Biochemist: The target is YabP, a sporulation protein from Clostridiaceae. Its sequence, possibly just one domain, is: MESKKEMNVEEKKSNLTLQNRKKLQVSGVQEVISFNEEEIILSTSLGGLNIKGQNLKMNKLDVNNGELNITGTINSCIYRSNKKPEKKDTILSRLFR

The starting design is a 63-residue minibinder: NNKFEIEFDEVSDKSALLIALALRLKRLNISPEEIEEKIKMMEGFSEEELREMLEYLREIRNQ

Folding the sequences together gives this model.
């Protein structure tokens, strides 16, 4: 959900901004699970995010908002949704689909 | 007003490890100011030492 003025009431926010397939900005990043030049796996406030590409580099981190700047050639960005747990976060996850 | 930014002129496996470490420290409730200070100190560590440190911090529960 990349609403420009969607001021939602949920406290968890994470946005993806992709420019020219070369610059990817991800906000709400909680952890870098793994990284290499072809794949970066992140944990975000909206779930896991698998980024695939070529020459992927992490250039900059804004610690306050967990905003991570990635450069390289971006092939795909795939959110991994966890459907198994019936915890309270599962309800919020459904609202963001 | 982006006082707690970590940016690298030369991007490498080491700088990526430092970013991963910064995020892990944040999950452990370390303040952004302290994170920036610790990351600056860790720039002096070897890549192998940074990988070991990241592995160690990932075993610590964040609550």
């Amino acid at each position: 959900m990349e609403s420009k003025k969607e001021m939602n009431v949920e406290e968890k926010k994470s946005n993806l901004t992709l420019q020219n397939r070369k610059k990817l900005q991800v906000s709400g990043v909680q952890e870098v699970i793994s990284f290499n030049e072809e794949e970066i796996i992140l944990s975000t406030s909206l779930g896991g995010l698998n980024i695939k590409g070529q020459n992927l580099k992490m250039n900059k981190l804004d610690v306050n908002n967990g905003e991570l700047n990635i450069t390289g050639t971006i092939n795909s960005c795939i959110y991994r949704s966890n459907k198994k747990p019936e915890k309270k976060d599962t309800i919020l996850s459904r609202l963001f689909r | 007003n982006n006082k707690f930014e970590i940016e690298f002129d030369e991007v490498s496996d080491k700088s990526a490890l430092l970013i991963a470490l910064a995020l892990r420290l944040k999950r452990l409730n370390i303040s952004p100011e302290e994170i920036e200070e610790k990351i600056k100190m860790m720039e002096g560590f070897s890549e192998e030492e940074l990988r070991e440190m990241l592995e160690y911090l990932r075993e610590i529960r964040n609550q």

Where on YabP does it sit?

Structural biologist: On a site made mostly of strands. The binder's strand pairs with the backbone of target Asn59 and Leu61, while its first helix covers hydrophobic target residues including Val32, Phe35 and Leu61, and reaches target Glu31. All the structures and outcomes here are predicted, not measured.

Biochemist: What happens when the binder's Glu5 changes to Ile and Ile6 to Leu?

Structural biologist: The calculation favors this design, making it the best so far, and both strand changes carry forward. Glu5 forms a salt bridge with target Lys60 but lies near the like charge of target Asp62. Ile5 rests against both without a charge, which may relieve repulsion. Leu6 keeps the backbone hydrogen bond to target Leu61, and its side-chain contact shifts from target Val63 to Leu61. Either change could be responsible.

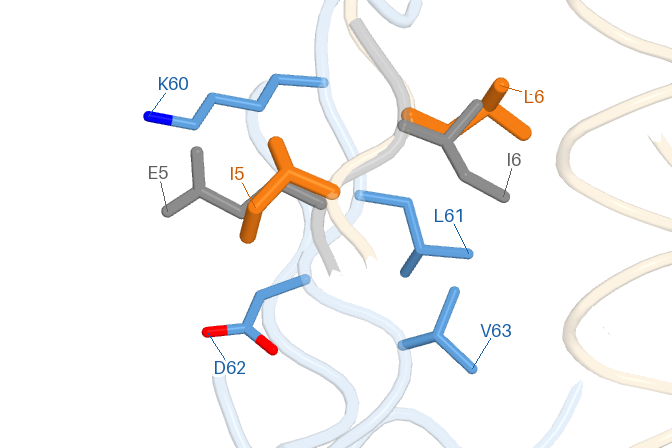
Glu5 to Ile and Ile6 to Leu beside target Lys60 through Val63, with old side chains gray, new ones orange and target residues blue. The close-ups each come from a single predicted structure, whose polar contacts are dashed; some don't hold up in repeat predictions, and the text doesn't count them.

Biochemist: Building on that, what about Glu7 to Ser and Leu17 to Gly?

Structural biologist: That design is strongly disfavored. In the binder's strand, Glu7 lies against target Lys60, which serine hardly reaches. In the first helix, Leu17 meets target Phe35, a contact glycine loses. Glycine also tends to destabilize helices, so both packing and folding may suffer.

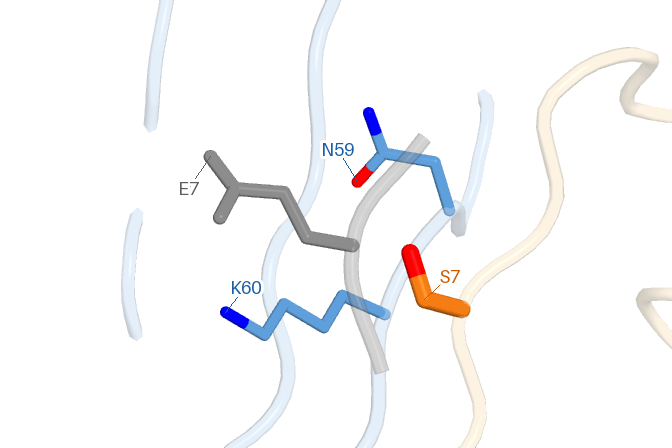
Glu7 to Ser near target Asn59 and Lys60.

Biochemist: And Phe4 to Val with Ile60 to Leu?

Structural biologist: The calculation is essentially indifferent, so neither is kept. In the binder's opening loop, valine makes the same contacts as phenylalanine with target Val63 and Asn64, suggesting that the ring is dispensable. Binder position 60 has no lasting contact with YabP in either form.

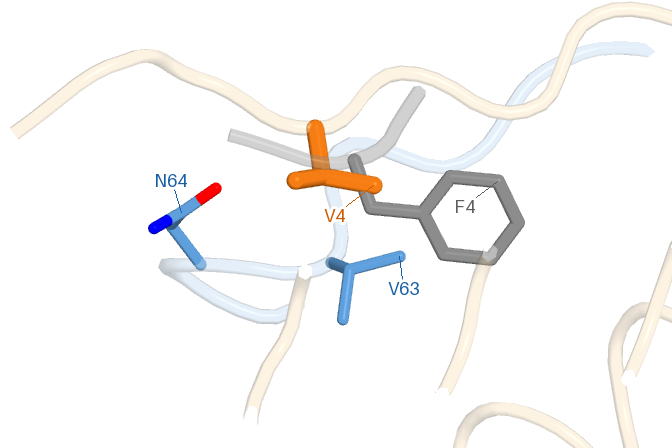
Phe4 to Val beside target Val63 and Asn64.

Biochemist: How does a design with Leu6 to Phe, Arg24 to Asn and Arg27 to Tyr fare?

Structural biologist: It is disfavored by a wide margin. Phe6 keeps the backbone bond to target Leu61, but its side chain moves to target Val63. On the first helix, Asn24 gives up arginine's salt bridge to target Glu31, and position 27 goes from marginal contact to nothing persistent. The lost charge pair or the bulkier ring could explain the result.

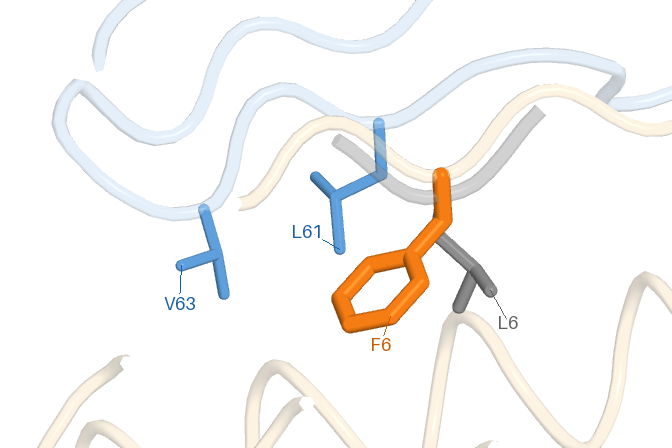
Leu6 to Phe near target Leu61 and Val63.

Biochemist: What about Ser12 to Pro and Arg24 to Glu?

Structural biologist: The calculation disfavors them. Pro12, in a loop, gains contact with target Lys57, although the binder's Val11 loses its own. Glu24 replaces the salt bridge to target Glu31 with neighboring negative charges, a plausible source of the penalty.

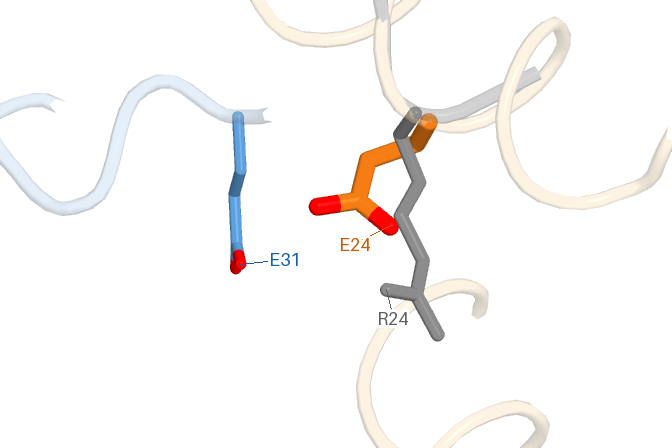
Arg24 to Glu beside target Glu31, with the old binder laid onto the new pose.

Biochemist: Suppose Lys3 goes to Arg, Phe4 to Val and Lys26 to Arg.

Structural biologist: This is favored and becomes the best design so far, with all three changes retained. Lys3 only grazes target Asp62, whereas Arg3 forms a salt bridge with it. Val4 preserves the loop's contacts. Arg26, like the lysine it replaces in the first helix, hydrogen-bonds to the backbone of target Val63 and Asn64. Since Val4 appears in the earlier neutral design, the arginines are likelier contributors. But Lys3 also bridges to target Asp62 in that design, so the bridge alone may not explain the gain.

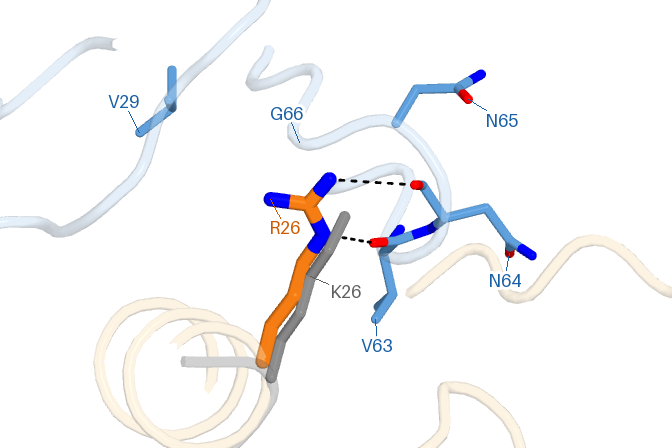
Lys26 to Arg near target Val29 and Val63 through Gly66.

Biochemist: From there, what do Phe8 to Asn, Ser15 to Met and Arg24 to Lys do?

Structural biologist: Together they are disfavored. Asn8 loses the backbone hydrogen bond that Phe8 makes with target Asn59, perhaps because asparagine is less suited to a strand. Position 15 remains at the fringe of the interface, and Lys24 preserves the salt bridge to target Glu31, so weaker strand pairing is a reasonable suspect.

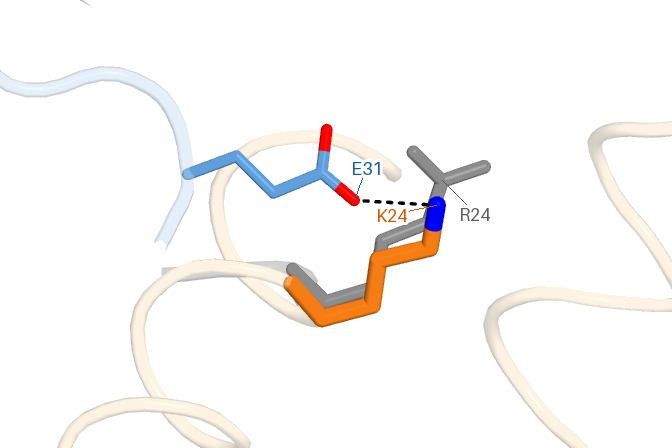
Arg24 to Lys beside target Glu31.

Biochemist: And Leu6 to Val, Glu7 to Trp and Arg27 to His?

Structural biologist: The calculation heavily disfavors that design and cannot place it reliably on YabP. In the best design so far, Leu6 nestles against target Leu61 and Val63, and Glu7 against target Lys60, while Arg27 is peripheral. Altering adjacent strand residues may spoil the fit, but the new contacts are unknown.

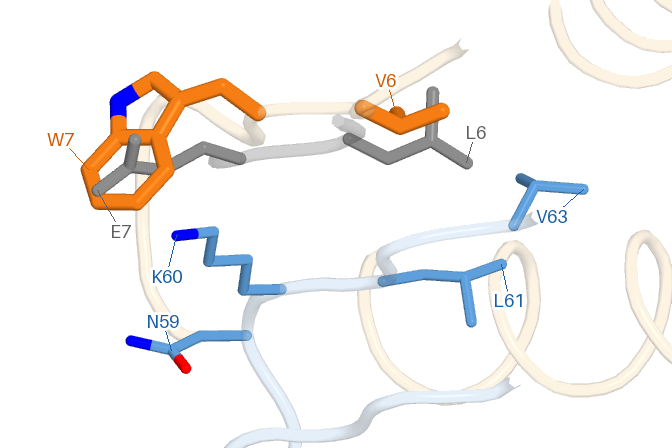
Leu6 to Val and Glu7 to Trp with target Asn59, Lys60, Leu61 and Val63.

Biochemist: What of Ser15 to Tyr, Arg26 to Met and Arg27 to Ala?

Structural biologist: These first-helix changes are strongly disfavored, with no dependable arrangement of the complex. Ser15 and Arg27 scarcely meet YabP, but Arg26 donates hydrogen bonds to the backbone of target Val63 and Asn64. Methionine's side chain cannot do that, which may contribute.

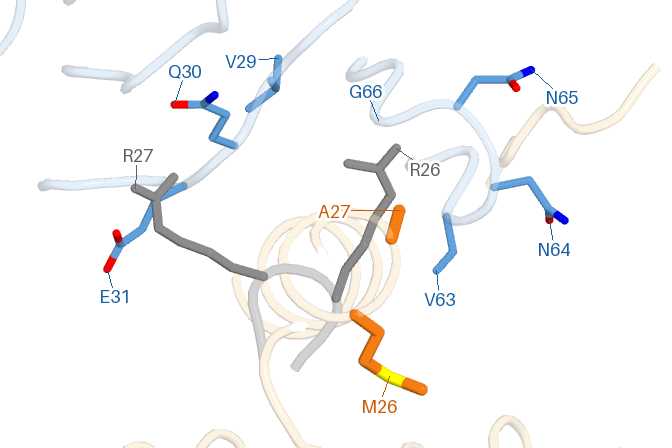
Arg26 to Met and Arg27 to Ala near target Gln30, Glu31, Val63 and Asn64, with the variant laid onto the earlier design's pose.

Biochemist: How about Asn2 to Gln, Phe8 to Leu and Pro32 to Thr?

Structural biologist: The design is sharply disfavored. Gln2 retains the hydrogen bond to target Asn64, and Leu8 still pairs with target Asn59. In the second helix, Thr32 touches target Asn64 as proline does, and adds target Val63. The contacts do not explain this result.

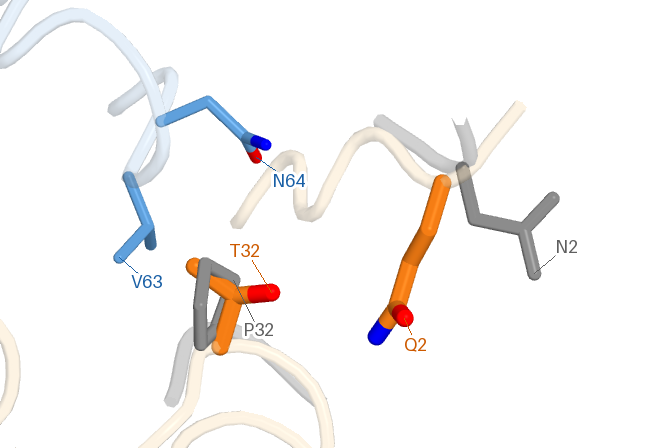
Pro32 to Thr and Asn2 to Gln beside target Val63 and Asn64.

Biochemist: What follows from Leu6 to Ala, Arg26 to Glu and Arg27 to Asn?

Structural biologist: The calculation strongly disfavors them, leaving the binder's placement uncertain. Alanine would offer less surface than Leu6 to target Leu61 and Val63, and glutamate cannot replace Arg26 as a donor to the target backbone. Either might matter, and a role for the peripheral Arg27 cannot be excluded.

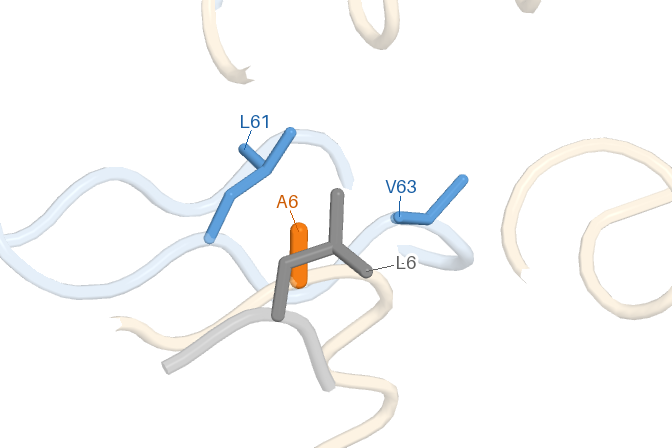
Leu6 to Ala near target Leu61 and Val63, with the variant laid onto the earlier design's pose.

Biochemist: And Leu17 to Lys, Pro32 to Arg and Arg61 to Lys?

Structural biologist: That combination is greatly disfavored. Lys17 largely loses leucine's contact with target Phe35. Arg32 adds a hydrogen bond to target Asn64, while binder position 61 has no consistent contact before or after. As with Gly17, the loss of hydrophobic packing may be costly, though neither design isolates it.

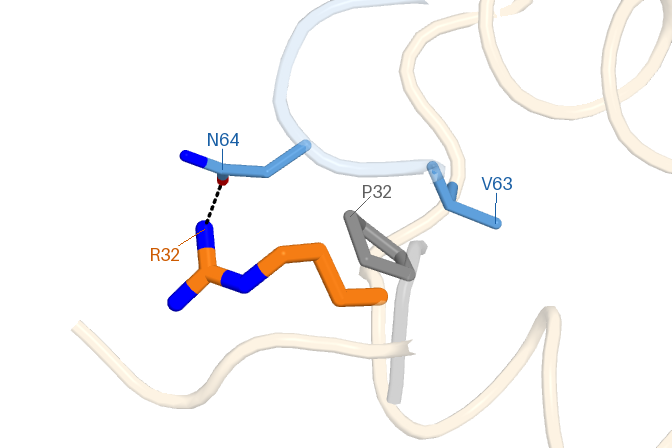
Pro32 to Arg beside target Val63 and Asn64.

Biochemist: What if Glu7 changes to Leu, Leu23 to Ile and Arg24 to Lys?

Structural biologist: The design is heavily disfavored, and its modelled position is too uncertain to read contacts from. Beforehand, Glu7 touches target Lys60, Arg24 pairs with target Glu31, and Leu23 fits among target Val29, Glu31 and Leu61. Isoleucine branches closer to the backbone and may suit that helical position less well, but the other changes could matter too.

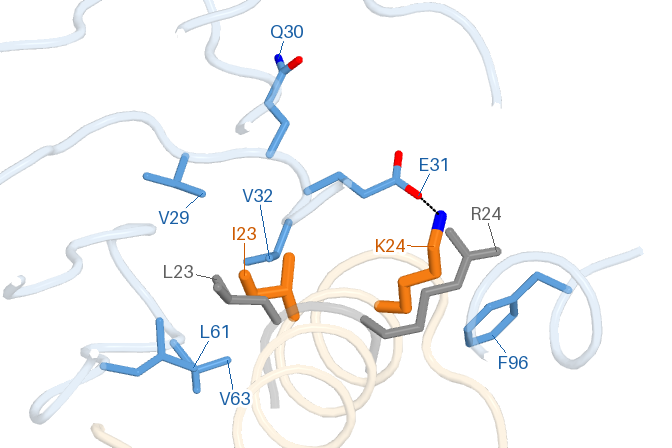
Leu23 to Ile and Arg24 to Lys with target Val29 through Val32 and Leu61.

Biochemist: How do Ile5 to Val, Ala20 to Met and Ile35 to Met compare?

Structural biologist: They are disfavored relative to the best design so far. Each keeps its partners: Val5 meets target Lys60 and Asp62, Met20 in the first helix meets target Val32, and Met35 in the second meets target Val63. However, the binder's Leu6 loses its packing against target Leu61 and Val63, hinting that the new sizes disturb the strand's fit.

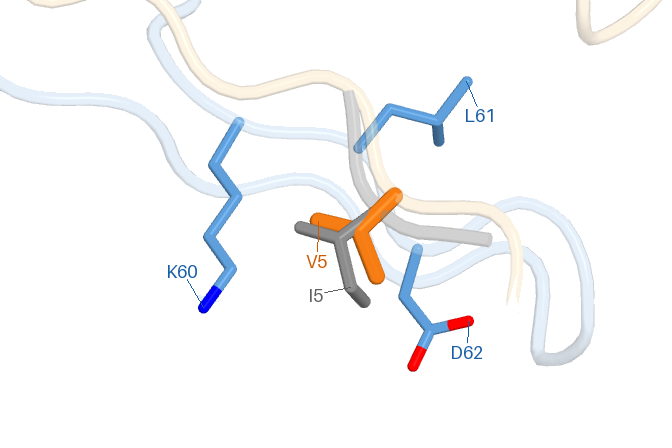
Ile5 to Val near target Lys60, Leu61 and Asp62.

Biochemist: What about Asn2 to Ser, Val4 to Tyr and Glu7 to Tyr?

Structural biologist: The calculation disfavors this design. Binder positions 2 and 4 lose their hydrogen bonds to target Asn64, and Tyr4 keeps the backbone bond to target Val63 without valine's packing. Tyr7 still lies against target Lys60, so a looser opening loop may be the cause.

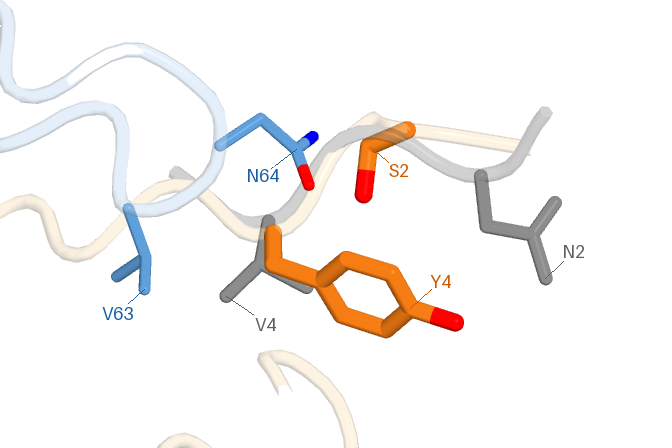
Val4 to Tyr and Asn2 to Ser beside target Val63 and Asn64.

Biochemist: And Arg3 to Asp, Glu7 to Gln and Leu23 to Met?

Structural biologist: That set is disfavored. Asp3 puts a negative charge near target Asp62, where arginine forms a salt bridge. Gln7 maintains contact with target Lys60, and Met23 trades target Glu31 for Gln30 and Val32. Charge repulsion is a plausible explanation, though the altered helix packing may contribute.

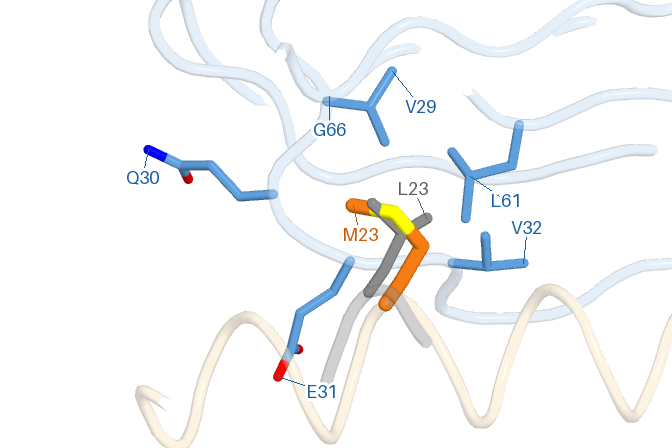
Leu23 to Met among target Val29 through Val32, Leu61 and Gly66.

Biochemist: Which design comes out best overall?

Structural biologist: The one combining Lys3 to Arg, Phe4 to Val, Glu5 to Ile, Ile6 to Leu and Lys26 to Arg. The calculation strongly favors it over the start and predicts its interface with confidence. Its sequence is: NNRVILEFDEVSDKSALLIALALRLRRLNISPEEIEEKIKMMEGFSEEELREMLEYLREIRNQ

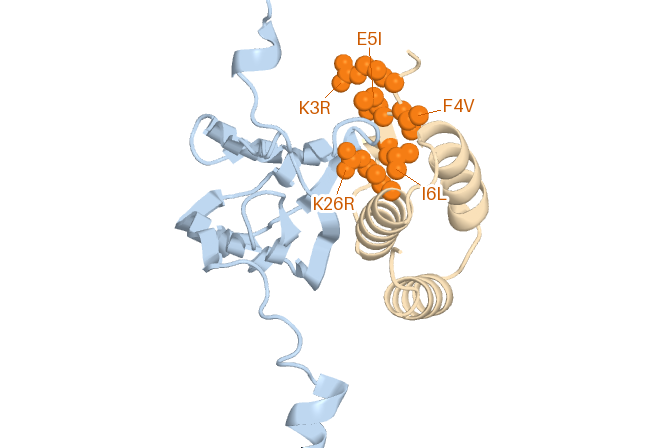
The final complex, with YabP pale blue, the binder pale orange and side chains that differ from the start as orange spheres.

Biochemist: So what does YabP want from a binder?

Structural biologist: The predictions favor backbone pairing from binder positions 4, 6 and 8 to target Val63, Leu61 and Asn59, with isoleucine at 5, leucine at 6 and phenylalanine retained at 8. They also favor a hydrophobic helix face: Ala16 and Leu17 on target Phe35, Ile19 and Leu23 around target Leu61, and Ala20 on target Val32. Around that core, the preferred design has Arg3 facing target Asp62, Arg24 facing target Glu31, and Arg26 bonding to the backbone of target Val63 and Asn64.

The predictions argue against acidic residues at binder positions 3, 24 and 26, glycine or lysine at 17, and smaller or aromatic replacements for Leu6. Because every design combines several changes, these preferences for individual positions remain inferences.